# A minibinder against a DUF3368 domain-containing protein

The target was a DUF3368 domain-containing protein from Anaerolineae.

Target sequence: MSVIANTTIISNFASLGTLNLLRLCWPTLHISEQVFTEIQTGLEQGYTFYAGIERILFPLAEDGWLKLTSMQTEAERVQYGKQLGKLHHGEASCLAIAHERNWMFLTDDKAARAAGKRLGIPISGTLGSLVRLIKQEQLAFDDAEKMLKKLMANGYYAPVNSLSELDF

Starting binder sequence: DDDDEEAIEMVENFAENFDDDDDDDDAVEKLAKKAFKFLGSLESFEKFLRKFARKVFSKPAGSKDSKKLRKLARKLAILSVRMQ

In silico complex, binder last:
Amino acid sequence: MSVIANTTIISNFASLGTLNLLRLCWPTLHISEQVFTEIQTGLEQGYTFYAGIERILFPLAEDGWLKLTSMQTEAERVQYGKQLGKLHHGEASCLAIAHERNWMFLTDDKAARAAGKRLGIPISGTLGSLVRLIKQEQLAFDDAEKMLKKLMANGYYAPVNSLSELDF
Amino acid sequence: DDDDEEAIEMVENFAENFDDDDDDDDAVEKLAKKAFKFLGSLESFEKFLRKFARKVFSKPAGSKDSKKLRKLARKLAILSVRMQ
């Protein structure tokens, strides 16, 4: 199953220098053109943790593991239009693509998660990615806990204070 | 191979004659269509784009010209995926 991520998922892992973990967690990861535009804006505003993303992004890099995509169908554009009233462009585009292609959608935004659940879209996010990495034995529990604490210190509003609160 | 270099020149010439403070998406789209017609296929366009991106993103990011060319490469990547 292919996976599409909102900007916040990319920024959380990029800000810790751990995009490689996101690759291990989600081997078929995509971003929409709207998400890529948000990343470009962030680079222009001085968010240097995005530096070098062009080296991992297909089609800019032949062997890029992060896939750039865009809405291809009228059904996707119609769904996107329905979501723009409540969601920003990045989230709305990812949700439309995930709905019409039967992909998983990664987002931490409460409104986007609620919309995805109403549409029957498989949803995960930053915490779900950390849990998945632990279960795959790609990341030790203590290291994932350190990552969560750093994200929270940087302003990530987590629904838990510790990964020990999750039953997995 | 020589077509890739000519397409790169089209983009670099566009960048020299265009105000980088006011990127016109219509003008970039016309540039992309011109390059696409010259190259003849999506496969050739993607090959050109990868070559252009390697040239642009291997340079230090600090110059005004590098910033403009990086922005064009990113916009061309978006247009490439729209052509699928």

All structures and binding effects described here were computed, and only experiments could confirm them.

## Helix 4 and the surface around the target's Phe36

Trial 1 introduced p.Arg74Gln into the starting binder, which served as the first template (the best design so far). Arg74, in helix 4, lay against the target's Phe36 and Gln40 and formed a salt bridge with its Glu54. Predicted binding stayed about the same, and the template was retained. Gln74 kept the packing but lost the salt bridge, suggesting that this charge pair contributed little.

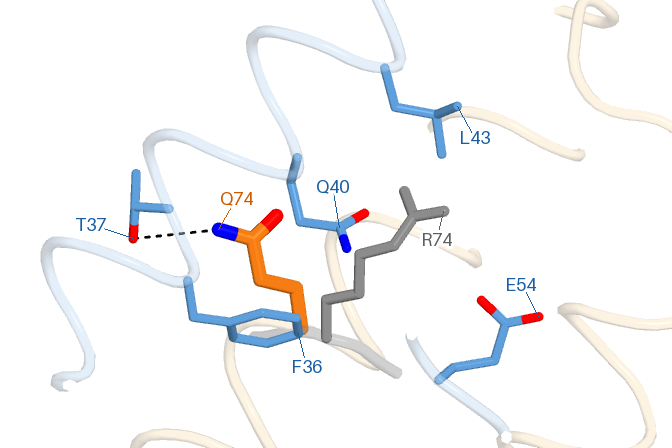
The p.Arg74Gln replacement near the target's Phe36, Gln40 and Glu54, with the old side chain gray, the new one orange and target residues blue. Only one of the repeated predictions is pictured each time, with dashes for its possible hydrogen bonds; a bond that most other predictions lack is treated as absent in the text.

Trial 2 combined p.Asp65Leu + p.Ala77Leu, both in helix 4. Asp65 had no steady contact with the target, while Ala77 rested on the target's Leu60. The variant was predicted to bind worse and was dropped. Leu65 made no lasting contact, whereas Leu77 reached the target's Phe36, Pro59, Leu60 and Leu68, and the binder's Leu49 left Leu60. Leucine may have been too bulky at 77, although the replacement at 65 could also have been responsible.

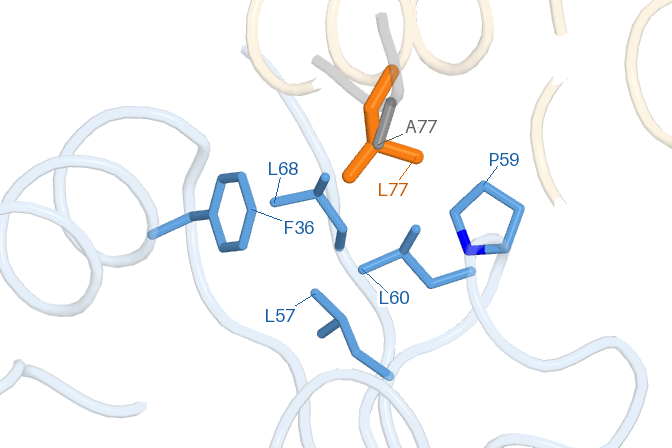
The p.Ala77Leu replacement with the target's Phe36, Pro59, Leu60 and Leu68.

In trial 3, p.Lys71Arg + p.Arg82Val altered helix 4 residues that formed salt bridges with the target's Glu44 and Glu33, respectively. The modelled interaction got weaker, so neither was kept. Arg71 preserved its bridge, but Val82 only grazed the target's Glu33 and Ser70, and the binder's Val81 lost the target's Pro59. Removing the charge pair at 82 was the likelier cause, though it was not tested alone.

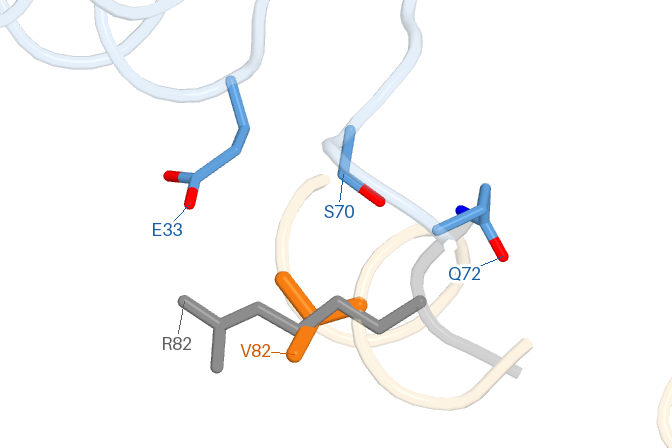
The p.Arg82Val replacement beside the target's Glu33, Ser70 and Gln72.

Trial 4 tested p.Arg74Lys + p.Ala77Val, changing the arginine that touched the target's Phe36, Gln40 and Glu54 and the alanine on its Leu60. The modelled interaction was essentially unchanged, and the template stood. Lys74 kept the packing without the salt bridge, and Val77 added Phe36. The binder also shifted: its Leu49 and Ala53 left Leu60, its Arg50 arrived there, and its Phe57 and Arg70 met Gln40, the latter through a hydrogen bond. Gains and losses may have cancelled.

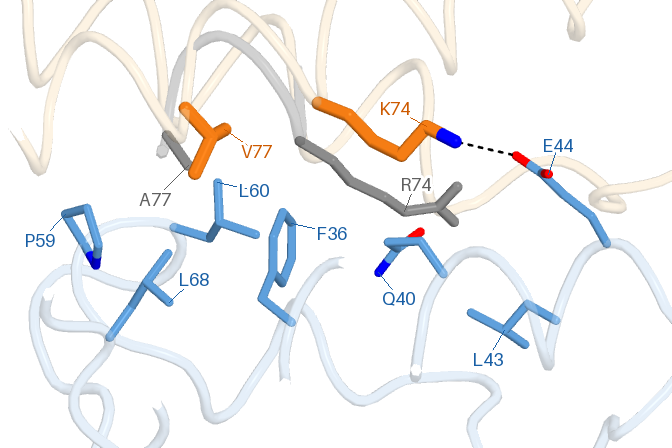
The p.Arg74Lys + p.Ala77Val replacements near the target's Phe36, Gln40 and Leu60.

Trial 5 paired p.Glu46Ile + p.Arg74Trp. Glu46, in helix 3, had no stable partner on the target, and Arg74 still spanned the target's Phe36, Gln40 and Glu54. This design was expected to be a stronger binder and became the template. Trp74 gave up the salt bridge and spread across the target's Phe36, Ile39, Gln40, Leu43, Leu57 and Leu60. The binder's Ala77 gained Phe36 and Pro59, its Leu49 lost Leu60, and Ile46 made no steady contact. A broad indole ring plausibly covered this largely nonpolar patch better than arginine, glutamine or lysine, but a contribution from Ile46 could not be excluded.

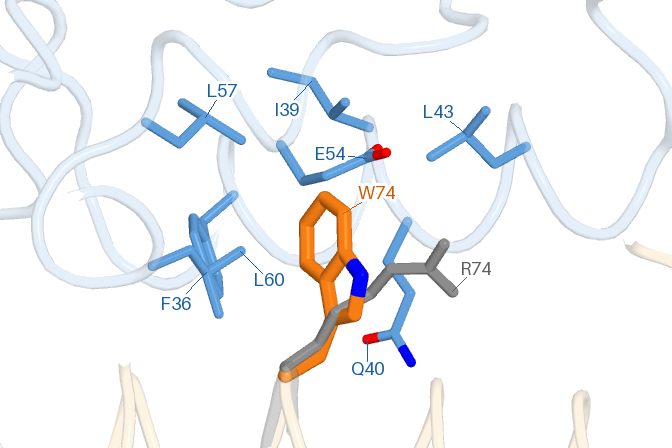
The p.Arg74Trp replacement among the target's Phe36, Ile39, Gln40, Leu43, Leu57 and Leu60.

## Helix 3 and the target's Phe58–Glu62 loop

Trial 6 made the single replacement p.Arg50Ser in helix 3, where the arginine packed against the target's Glu62 and formed a salt bridge with it. The modelled interaction got much stronger, and this design took over as the template. Ser50 nestled against the target's Ala61 and Glu62 and hydrogen-bonded to the Glu62 backbone. The binder's Ile46 now reached the target's Phe58 and Pro59, and its Lys47 met Glu62, while its Val81 lost a contact with the target's Thr69. The short side chain probably let helix 3 settle against the loop, a fit worth more than the salt bridge.

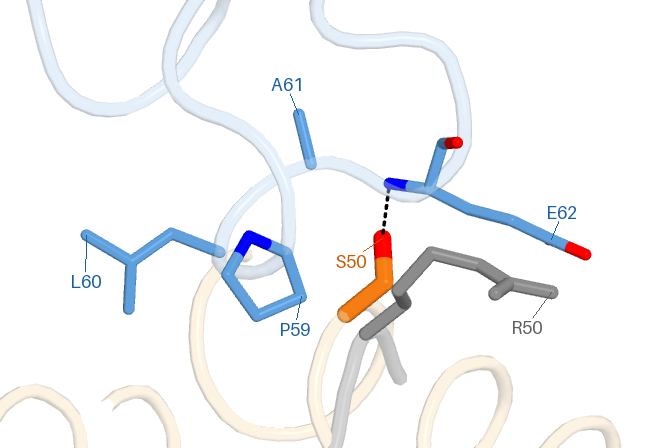
The p.Arg50Ser replacement beside the target's Pro59, Leu60, Ala61 and Glu62.

Trial 7 placed p.Phe18Glu in a binder loop, at a residue without steady target contact. Predicted binding barely moved, and the replacement was not adopted. Glu18 also stayed clear of the target, which probably explained why so different a side chain was tolerated.

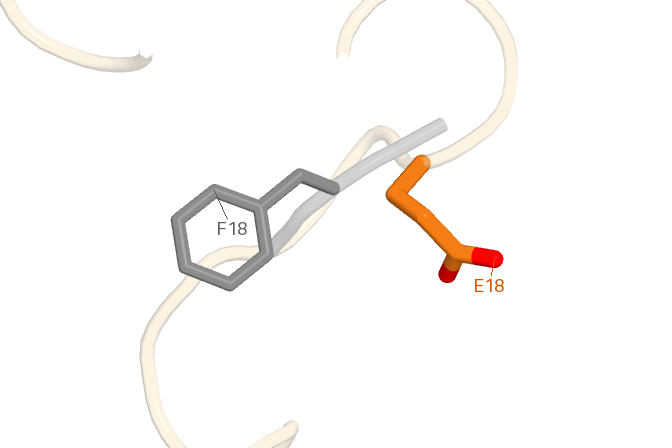
The p.Phe18Glu replacement, with no target residue close enough to draw.

In trial 8, p.Lys47Arg exchanged the helix 3 lysine lying against the target's Glu62. The variant was expected to bind about as well as the template, which remained in place. Arg47 made the same contact, so either long, positive side chain seemed to suit this acidic neighbour.

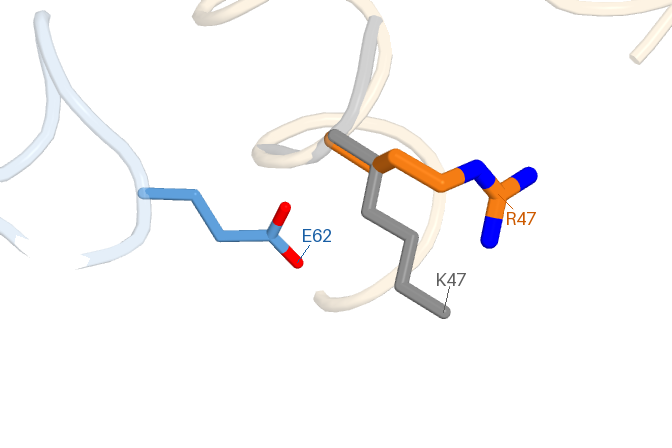
The p.Lys47Arg replacement next to the target's Glu62.

Trial 9 brought p.Glu43Lys + p.Ala53Ser to helix 3. Glu43 had no lasting target contact, and Ala53 touched the target's Leu60. The modelled interaction held level, and the pair was set aside. Lys43 found no partner, while Ser53 stayed on Leu60 and added a hydrogen bond to its backbone. That bond may only have repaid the cost of taking a hydroxyl group out of water.

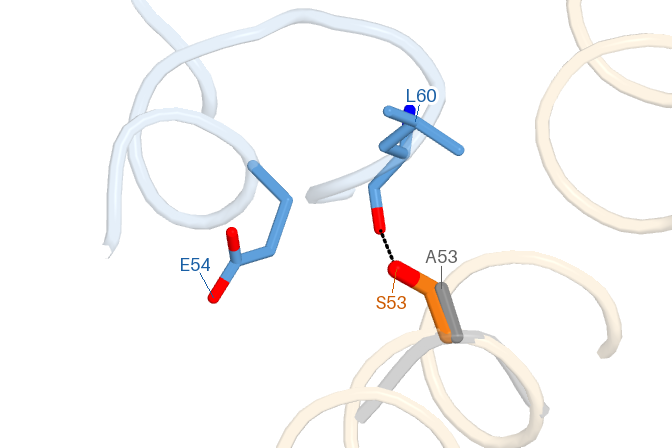
The p.Ala53Ser replacement near the target's Glu54 and Leu60.

## Helix 1 and the target-facing helices 3 and 4

Trial 10 tried p.Asp2Glu in helix 1, where the aspartate did not engage the target. Predicted binding was similar, leaving the template as it was. Glu2 kept the negative charge and likewise made no steady contact.

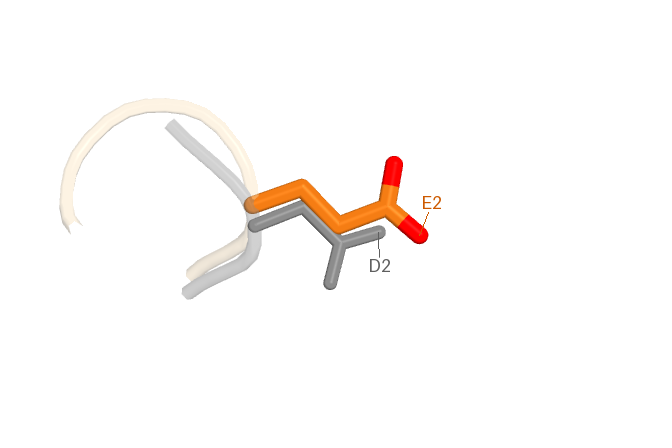
The p.Asp2Glu replacement, with no target residue in drawing range.

Trial 11 restored starting residues with p.Ile46Glu + p.Ser50Arg. Ile46 had rested on the target's Phe58 and Pro59, and Ser50 on its Ala61 and Glu62, with the backbone hydrogen bond. The result was expected to be a weaker binder and was discarded. Glu46 lost hold of the loop, and Arg50 touched Glu62 without the hydrogen bond. The binder's Lys47 left Glu62, although its Phe57 gained the target's Leu60. The losses fitted the idea that helix 3 needed a close approach to the loop, without separating the two replacements.

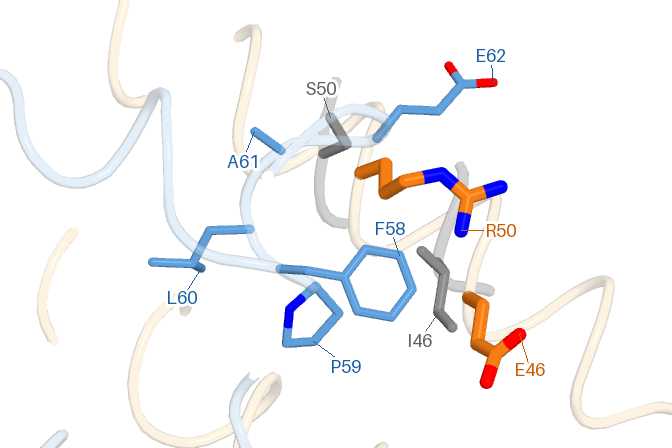
The p.Ile46Glu + p.Ser50Arg replacements along the target's loop from Phe58 to Glu62.

Trial 12 examined p.Asn13Ala, at a helix 1 residue with no regular target contact. The modelled interaction showed no real change, so Asn13 stayed. Alanine generally favors helices, but it found no partner here and brought no evident benefit.

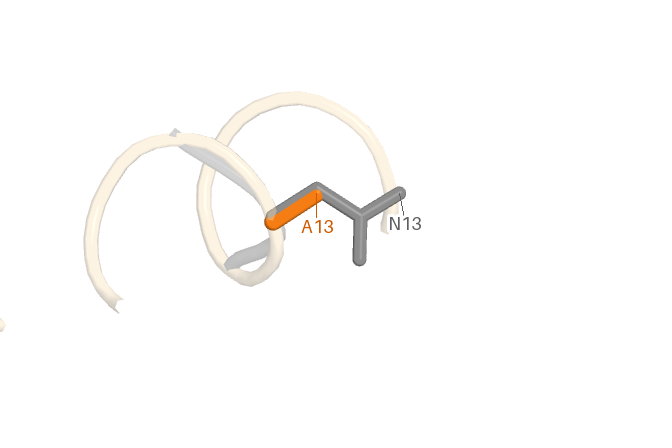
The p.Asn13Ala replacement, with no target residue near enough to show.

Trial 13 joined p.Ser50Arg + p.Ile78Val. Ser50 held the target's Ala61 and Glu62, and Ile78, in helix 4, leaned on its Glu33 and Phe36. The design was predicted to bind much worse and was not carried forward. Arg50 touched only Glu62, without the backbone hydrogen bond, and the binder's Ile46 and Lys47 both came away from the loop. Val78 kept the same partners as isoleucine, and the binder's Val81 picked up the target's Thr69 and Ser70. Since the exchange at 50 alone had a large effect in trial 6, arginine probably accounted for much of the loss, though the smaller valine may have added to it.

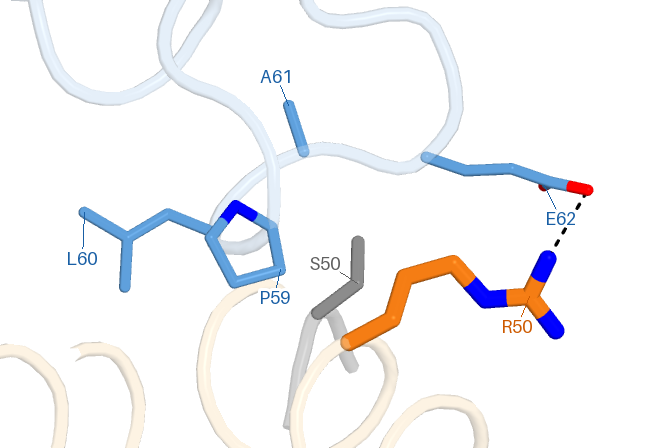
The p.Ser50Arg replacement by the target's Pro59, Leu60, Ala61 and Glu62.

Trial 14 coupled p.Asn13Ala + p.Leu79Asn, in helices 1 and 4, where neither residue steadily touched the target. Expected binding remained comparable, and the template was unchanged. Neither new residue made contact, suggesting that position 79 lay off the binding face despite its neighbour Ile78.

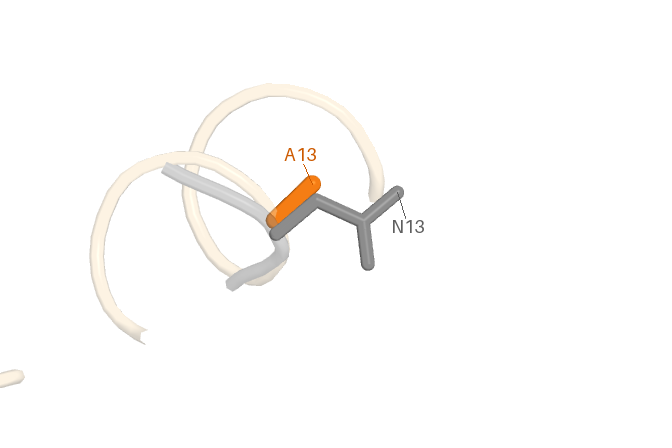
The p.Asn13Ala replacement, without any target residue close enough to appear.

In trial 15, p.Phe52Leu altered a helix 3 residue that had no persistent target contact. The variant was predicted to bind much as before and was not kept. Leu52 also made no contact, and it may have preserved enough nonpolar bulk for the binder's own packing.

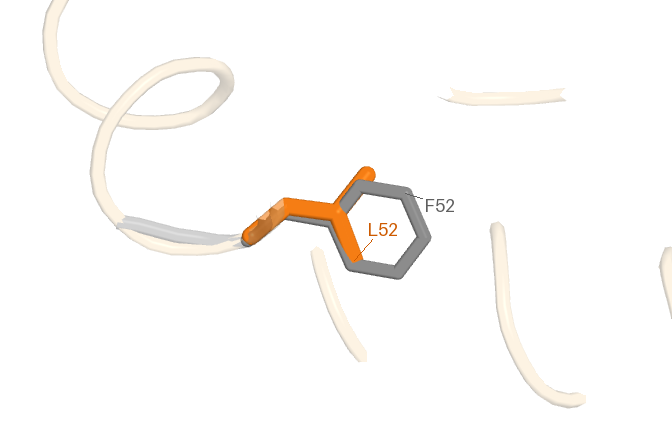
The p.Phe52Leu replacement, with no target residue near enough to include.

Trial 16 applied p.Glu9Ala to helix 1, whose glutamate lacked a steady target partner. The modelled interaction was about equal to that of the template, which was retained. Ala9 gained no contact, so the lost charge apparently mattered little.

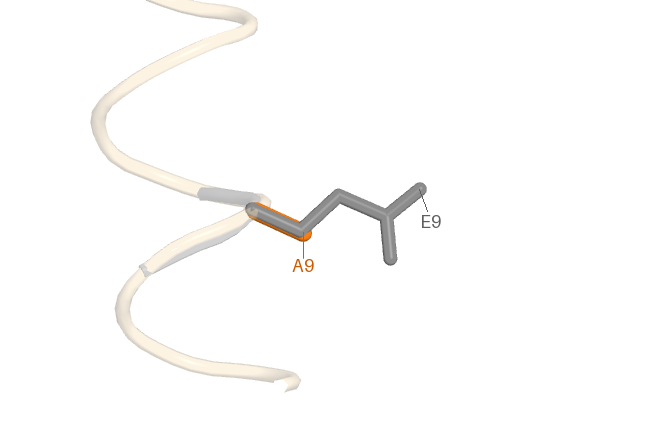
The p.Glu9Ala replacement, with no target residue within drawing distance.

## What the target wants from a binder

The best design came from trial 6 and carried p.Glu46Ile + p.Arg50Ser + p.Arg74Trp. It was predicted to bind far better than the starting binder, with a confidently modelled interface.

Final binder sequence: DDDDEEAIEMVENFAENFDDDDDDDDAVEKLAKKAFKFLGSLESFIKFLSKFARKVFSKPAGSKDSKKLRKLAWKLAILSVRMQ

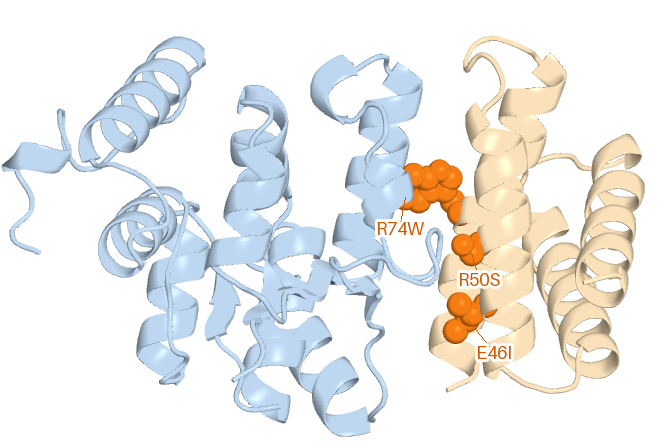
The whole final complex, with the target pale blue, the binder pale orange and side chains that differ from the start as orange spheres.

On helix 3, the predictions most clearly favored a small, hydrogen-bonding serine at 50, against the backbone of the target's Glu62. Around it, nonpolar Ile46 and Leu49 met the target's Pro59, and Phe57 lay on its Glu54. Lysine or arginine served at 47, and alanine or serine at 53.

On helix 4, they favored a large aromatic tryptophan at 74, introduced together with Ile46, over the target's patch from Phe36 to Leu60. The preferred design also kept a small Ala77, nonpolar Ile78 and Val81, and a positive Arg82 opposite the target's Glu33.

The predictions argued against arginine at 50 and, less firmly because they came in paired replacements, against glutamate at 46, leucine at 77 and valine at 78 or 82. Overall, they favored close fit to the target's loop and cover of its nonpolar patch over preserving every salt bridge.